Mutating a nanobody against a Clostridia eL8/eL30/eS12/Gadd45 domain protein

The target is a protein from Clostridia that contains a ribosomal protein eL8/eL30/eS12/Gadd45 domain.

Target sequence: MNNKDKVLSMLGFAQKAGKLVSGESAVKAVYKKGQIYLLILADDFGENRKKFWSHIAAEDNIPVIVVSSKKELGVAVGLSPRALLGITDKQMAIAIEKYMQ

Its site centers on the strand V64 to V67, with P63 just before it and L41 nearby. Helices flank the strand, one carrying K50 to E59 and another E97 and K98, followed by M100 and Q101.

The binder is a nanobody, numbered sequentially rather than by an antibody scheme.

Starting sequence: QVQLQESGGGLVQAGGSLRLSCAASGRTSSILVVGWFRQAPGKEREFVAAIQLRLGITKYVDSVKGRFTISRDNSKNTVYLEMNSLKPEDTAVYYCGAALFIRNDPSPAEYYDYWGQGTQVTVSS

Predicted complex (target, then binder):
Amino acid sequence: MNNKDKVLSMLGFAQKAGKLVSGESAVKAVYKKGQIYLLILADDFGENRKKFWSHIAAEDNIPVIVVSSKKELGVAVGLSPRALLGITDKQMAIAIEKYMQ
Amino acid sequence: QVQLQESGGGLVQAGGSLRLSCAASGRTSSILVVGWFRQAPGKEREFVAAIQLRLGITKYVDSVKGRFTISRDNSKNTVYLEMNSLKPEDTAVYYCGAALFIRNDPSPAEYYDYWGQGTQVTVSS
């Protein structure tokens, strides 16, 4: 299983465990509460949107990963295509980050 | 903004060693990945190694595995490239780059948002 598939599997687990929020509006709301430990962006998200979220997260030392596609991210969490996910559990965030590289 | 400065280049005989440094200044807490690249005259820029600063995860191009080690000292905002068993084909200008997000493949140069000015490494036979 390659690293992308491991990340996608962990996203499905995080969604089922209630440890993931998806979509820009929901992520923004939970982000303001300080409950996001990792942002995940689709590779086919717009370049200006990836830059916007990366710079915001950098100010708060929240890691950002870019992986997969909107379609695959949506499938992994049982939803329509998703450009942006937020992980709300610190240990799951670290585990997902470790699969990048 | 982030500024990067490479140092530690020079002339060394084949089989020798050098340690390059990439010192970051400015908004250094925003940096998630530092990569080393090299460019010989008339050639395209080549990925050498990268490190994810938070977890220390490293990646190398195959031609340098076992000879080069990338490492970090987060307290000094500095990343190192320790180069051992140097060969004439390692001769190049070495650049460090910094990225603000993590991706699976750190090798494309376009991934990096900030670059240093480069440091020359010359390996003589």
């Amino acid at each position: 299983m390659n690293n992308k598939d491991k990340v996608l599997s962990m996203l499905g687990f995080a969604q089922k465990a209630g440890k993931l929020v998806s979509g820009e509006s929901a992520v923004k709301a939970v982000y303001k509460k300080g409950q996001i430990y990792l942002l995940i962006l689709a590779d086919d998200f717009g370049e200006n949107r990836k830059k916007f979220w990366s710079h915001i997260a950098a100010e708060d030392n929240i890691p950002v990963i870019v992986v997969s596609s909107k379609k695959e991210l949506g499938v992994a969490v049982g939803l329509s295509p998703r450009a942006l996910l937020g992980i709300t559990d610190k240990q799951m965030a670290i585990a997902i980050e470790k699969y990048m590289q | 903004q982030v500024q990067l400065q490479e140092s530690g280049g020079g002339l060394v005989q084949a089989g020798g060693s050098l340690r390059l440094s990439c010192a970051a200044s400015g908004r250094t807490s925003s940096i998630l990945v530092v990569g080393w690249f090299r460019q010989a005259p008339g050639k395209e820029r080549e990925f050498v190694a990268a490190i994810q600063l938070r977890l220390g995860i490293t990646k190398y191009v195959d031609s340098v595995k076992g000879r080069f080690t990338i490492s970090r000292d987060n307290s000094k905002n500095t990343v190192y490239l320790e180069m051992n068993s140097l060969k004439p084909e390692d001769t190049a200008v070495y650049y460090c780059g910094a990225a603000l997000f993590i991706r699976n493949d750190p090798s494309p140069a376009e991934y990096y948002d900030y670059w240093g000015q480069g440091t020359q490494v010359t390996v003589s036979s």

In CDR3, binder I102 forms backbone hydrogen bonds with the target strand, and F101 packs against it. CDR2 lies along target E97 to Q101, while CDR1 reaches target E59 and P63. All structures and binding outcomes here are computed, not measured. Each mutant is built from, and compared with, the best design so far, the incumbent.

1. R54P+R103Y is strongly disfavored by the calculation. Binder R54 had packed on target P63 and formed a salt bridge with E97, while binder R103 only grazed target D43, V66 and M100. The mutant has no reliable pose. Proline cannot keep the salt bridge, but either mutation could be responsible.

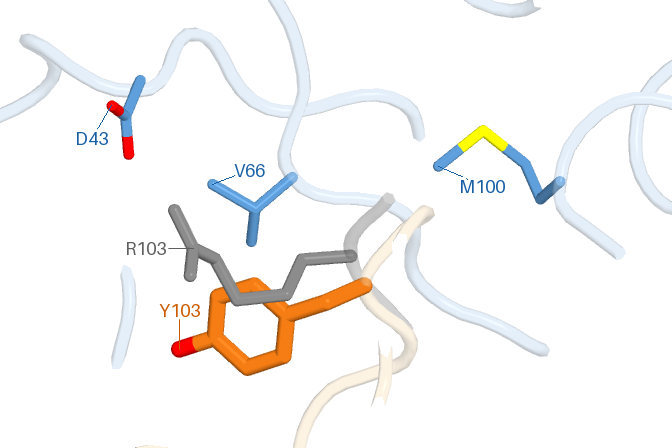
R103Y beside target D43, V66 and M100, with the old side chain gray, the new one orange and target residues blue. Throughout, dashed lines are the polar contacts of just the one model drawn; some don't hold up in repeat predictions, and the text doesn't count them.

2. L32Y is predicted to diminish binding sharply. The CDR1 leucine rested on target P63, and with tyrosine the model finds no dependable placement for the binder. The larger ring may not fit there.

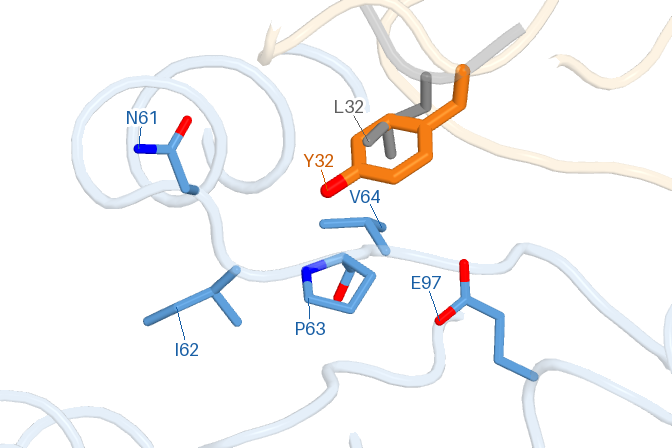
L32Y near target P63 and V64.

3. L55S leaves predicted binding about the same, and the incumbent stays. The CDR2 leucine packed on target E97 and K98, whereas serine makes no lasting contact. Binder I57 loses target K98, but binder R27 and S29 gain hydrogen bonds to target E59 and N61, which may compensate.

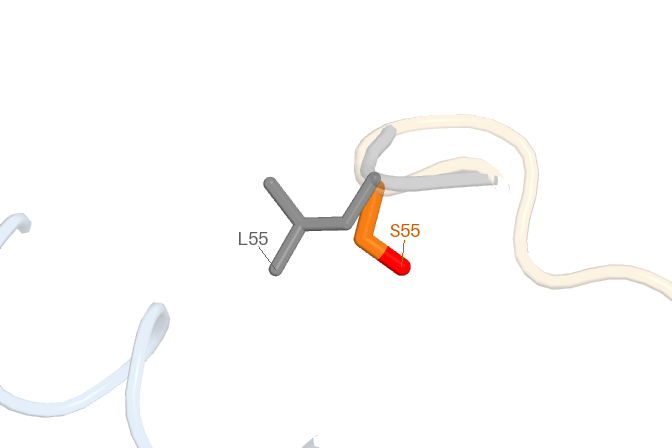
L55S, with the old binder laid onto the new pose and no target residue close enough to draw.

4. L32H+R103K underperforms in silico. Histidine keeps target P63 and adds packing and a hydrogen bond to the backbone of V64. Lysine turns a faint CDR3 contact into a salt bridge with target D43 and packing on V66. These apparent gains do not explain the result.

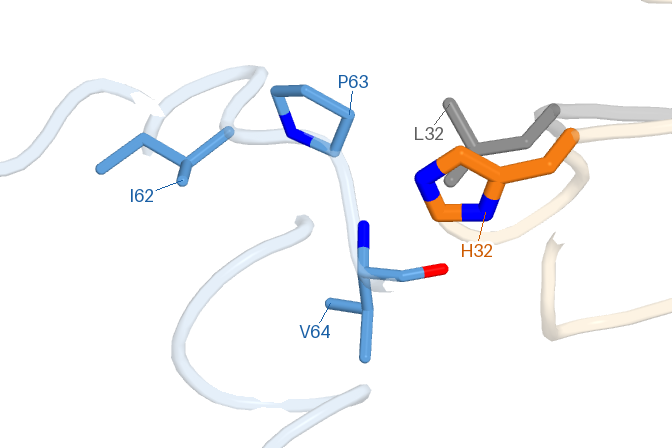
L32H near target I62, P63 and V64.

5. L32N+Y114F comes out ahead in the prediction and becomes the incumbent. Asparagine only brushes target P63 and V64, and phenylalanine gives up the tyrosine's slight contact with target H55. Elsewhere, binder F101 gains packing on target L41 and K50, and binder Q52 moves its hydrogen bond from the backbone of target M100 to E97. The binder may settle better overall, though neither mutation can be credited alone.

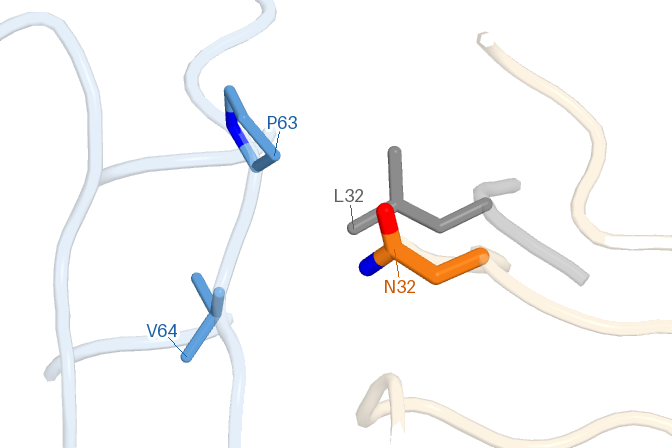
L32N near target P63 and V64.

6. With I102V, the modelled interaction gets much weaker. Isoleucine paired its backbone with target V64 and V66 and laid its side chain on I65 and M100. Valine, just one carbon smaller, yields no trustworthy pose, suggesting that this hydrophobic spot needs a close fit.

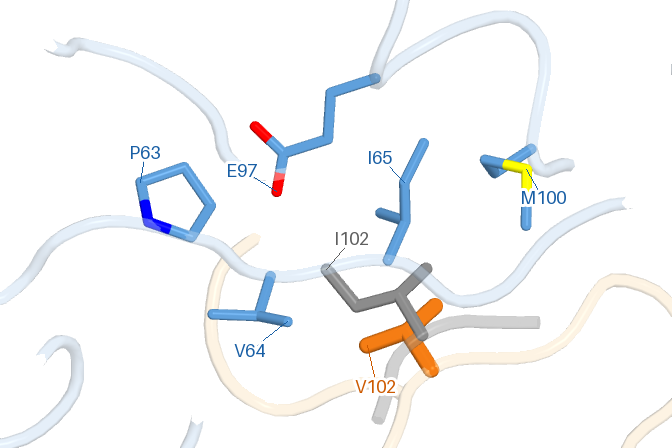
I102V near target V64, I65 and M100.

7. I57G+I102L falls far behind in the prediction. Leucine retains the isoleucine's backbone bonds and its packing on target I65 and M100. In CDR2, glycine loses target K98 and scarcely reaches Q101. The cost could lie in that lost packing, in leucine's different branching, or both.

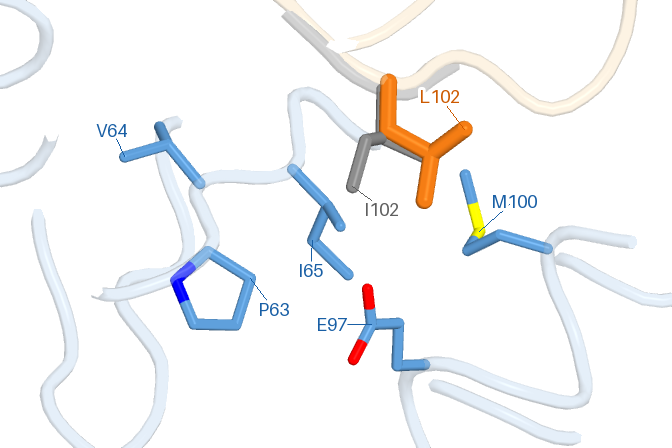
I102L near target V64, I65 and M100.

8. The calculation strongly disfavors I102R. Arginine brings a long, charged side chain to where isoleucine met nonpolar target I65 and M100, and no convincing complex forms in the model. Both shape and charge are probably unsuitable.

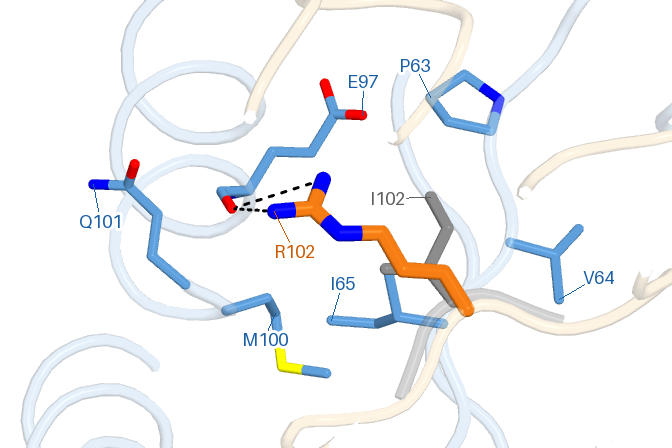
I102R near target I65, E97 and M100.

9. R54Y underperforms badly in silico. Arginine lay on target P63 and paired with E97; with tyrosine, the pose is uncertain. Like proline, tyrosine lacks a positive charge, so the salt bridge likely helps to locate CDR2.

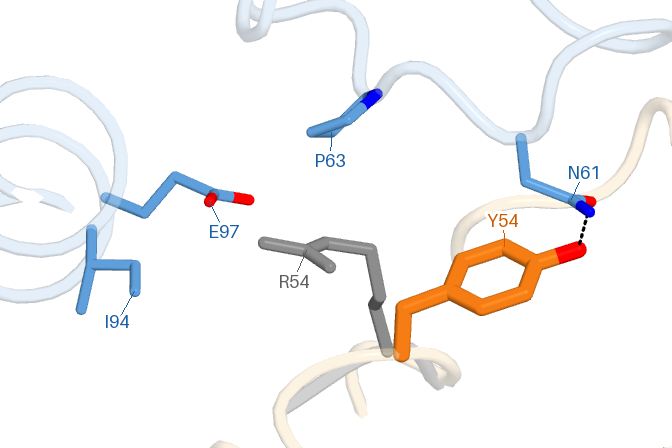
R54Y near target P63 and E97.

10. L100M+F101Y is predicted to diminish binding. Methionine packs on target K51, which leucine hardly reached. Phenylalanine had covered target L41, K50, S54, V64 and V66. Tyrosine adds hydrogen bonds to target E47 and the K51 backbone but loses L41 and V64, possibly a poor exchange of nonpolar packing for polar bonds.

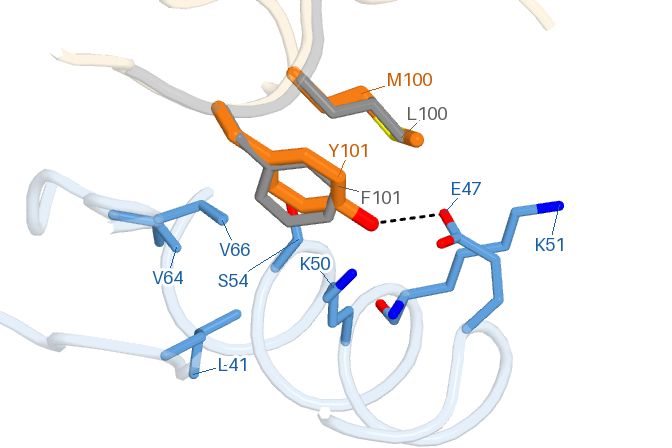
L100M+F101Y near target L41, E47, K51 and V64.

11. N32G+I57V makes the modelled interaction far weaker. Glycine drops asparagine's light contact with target P63 and V64, and valine keeps target Q101 but loses K98. Binder F101 also slips off target L41, although binder R27 gains a salt bridge with target E59. The two shorter residues may support the pose less well, but their effects cannot be separated.

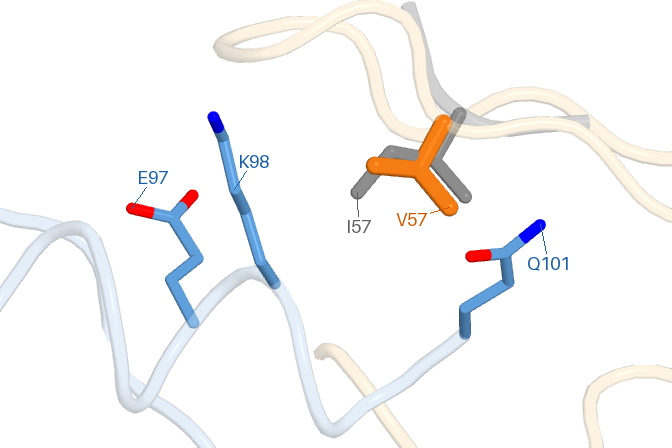
I57V near target E97, K98 and Q101.

12. S29G+S30A outperforms the incumbent in silico and replaces it. Both CDR1 positions just graze target A58, before and after, so the contacts offer no explanation. Removing two hydroxyls might change the loop's preferred shape.

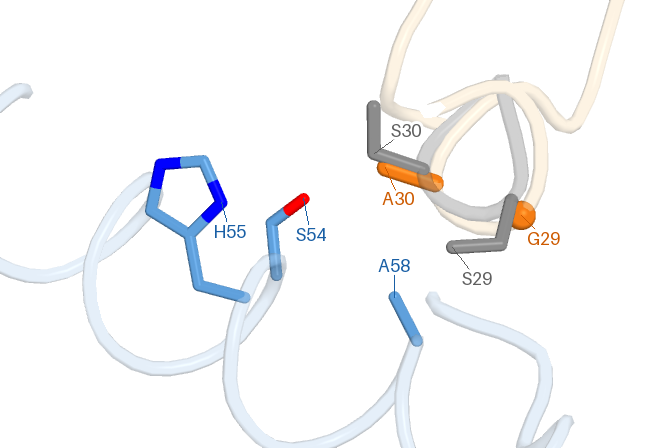
S29G+S30A near target S54, H55 and A58.

13. L55H+I102M comes out far behind in the prediction. Histidine keeps leucine's packing on target E97, adds a hydrogen bond to it and reaches I94. Methionine preserves the backbone pairing and target I65 but trades M100 for P63 and Q101. Binder Q52 loses its bond to target E97, and F101 loses target L41. These shifts may unsettle the center of the interface, though neither mutation is isolated.

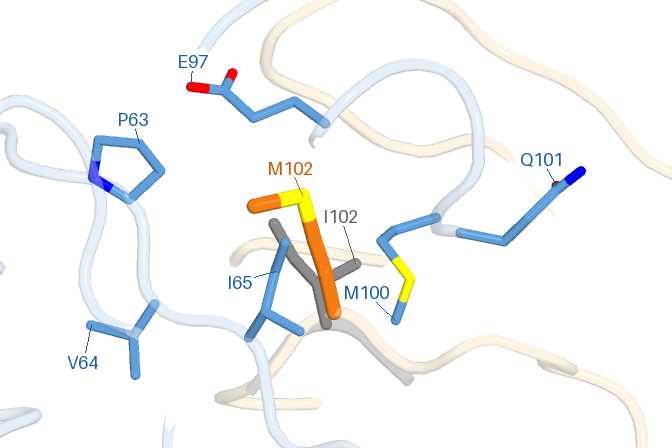
I102M near target P63, I65, M100 and Q101.

14. L100I is predicted to diminish binding greatly. Leucine lightly touched target K51, S54 and V64, and isoleucine brushes only S54. Such faint contacts hardly explain the loss; branching next to the backbone may disturb CDR3.

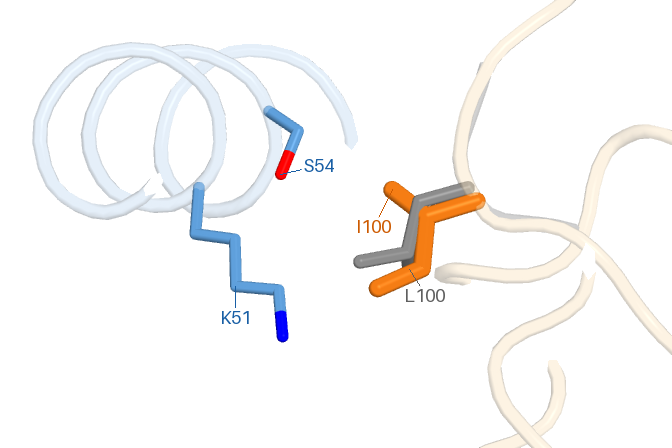
L100I near target K51 and S54.

15. F101Y, now on its own, is heavily disfavored by the calculation. The ring keeps target V64 and V66 and gains K51, but leaves L41, K50 and S54. New polar links from binder N104 to target N3 and binder D113 to target K51 do not make up for it. Both tyrosine mutants lose target L41, suggesting that the hydroxyl keeps the ring from seating there.

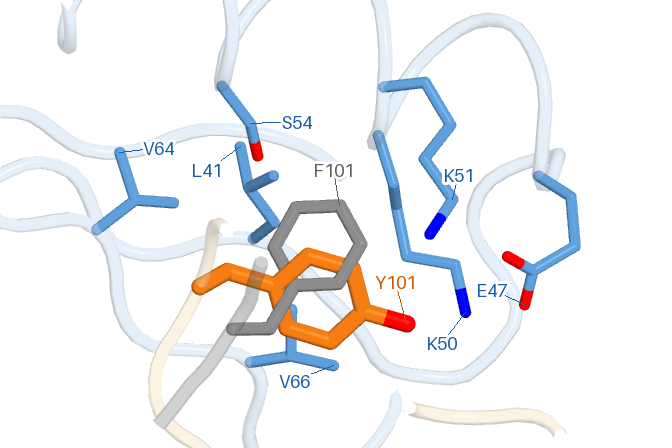
F101Y near target L41, K51, V64 and V66.

16. For N32F+L100T, the modelled interaction is much weaker. Both positions had made only faint contacts. Phenylalanine now spreads over target A58, N61, I62 and P63, while threonine hydrogen-bonds to target S54 and packs on H55. However, binder F101 loses target L41 and K50, and binder R103 loses a salt bridge with target D43. The new contacts may come at the expense of CDR3's seating.

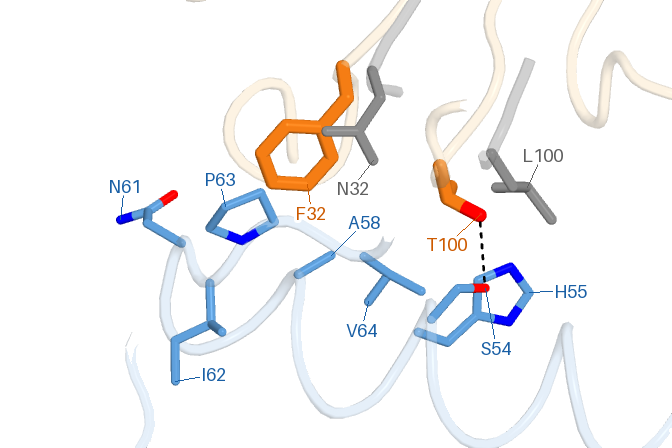
N32F+L100T near target S54, H55, A58 and P63.

17. N104L is predicted to boost binding greatly and becomes the incumbent. The CDR3 asparagine packed only on target M100, whereas leucine also reaches N3, K4 and V67. A nonpolar side chain probably suits the surface formed by valine, methionine and the carbon chain of lysine, extending the packed area along the strand.

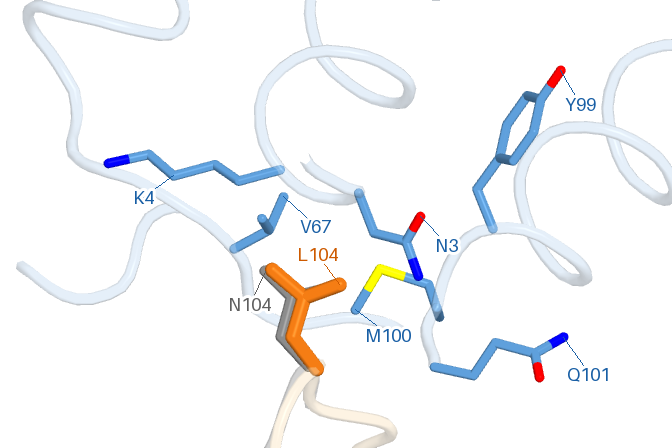
N104L near target N3, K4, V67 and M100.

18. I102V+L104N underperforms severely in silico. It shortens the side chain on target I65 and M100 and removes the leucine that reached N3, K4 and V67. No reliable pose remains, consistent with the earlier single mutations at both positions.

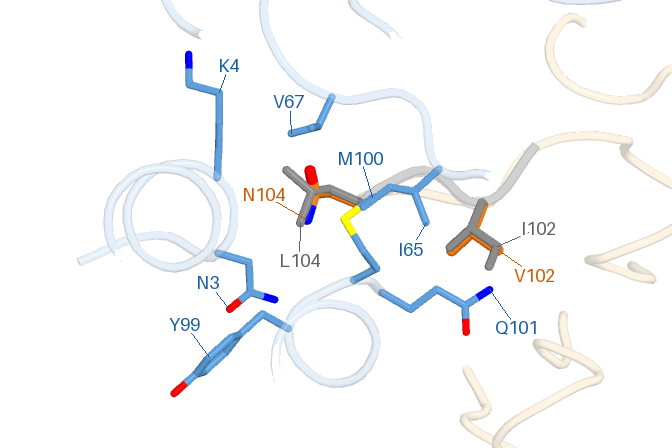
I102V+L104N near target K4, I65, V67 and M100.

The best design is mutant 17, carrying S29G+S30A+L32N+N104L+Y114F. It comes out far ahead of the start in the prediction, with a confidently modelled interface.

Final sequence: QVQLQESGGGLVQAGGSLRLSCAASGRTGAINVVGWFRQAPGKEREFVAAIQLRLGITKYVDSVKGRFTISRDNSKNTVYLEMNSLKPEDTAVYYCGAALFIRLDPSPAEYYDFWGQGTQVTVSS

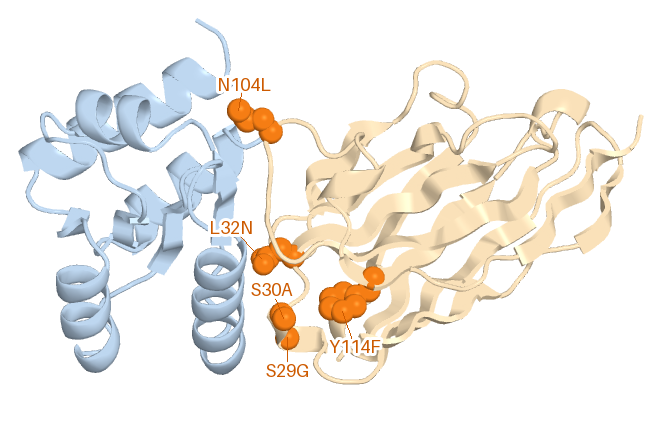
The final complex, with the target pale blue, the binder pale orange and side chains that differ from the start as orange spheres.

For this target, the predictions favor a CDR3 that pairs with the backbone of V64 and V66 and places closely fitting nonpolar side chains around that strand. They favor phenylalanine at binder position 101 against target L41, V64 and V66, isoleucine at 102 against target I65 and M100, and leucine at 104 against target N3, K4, V67 and M100. Leucine is also preferred at binder position 100, despite its slight contact.

In CDR2, the predictions favor arginine at 54, paired with target E97. Isoleucine at 57 is worth keeping, though it was only mutated in combination, while position 55 tolerates serine. Glycine, alanine and asparagine at CDR1 positions 29, 30 and 32 are supported only as parts of paired mutations.

The calculations argue against tyrosine at binder positions 32, 54 or 101, isoleucine at 100, and valine or arginine at 102. They also caution against adding hydrogen bonds at the expense of CDR3's nonpolar packing.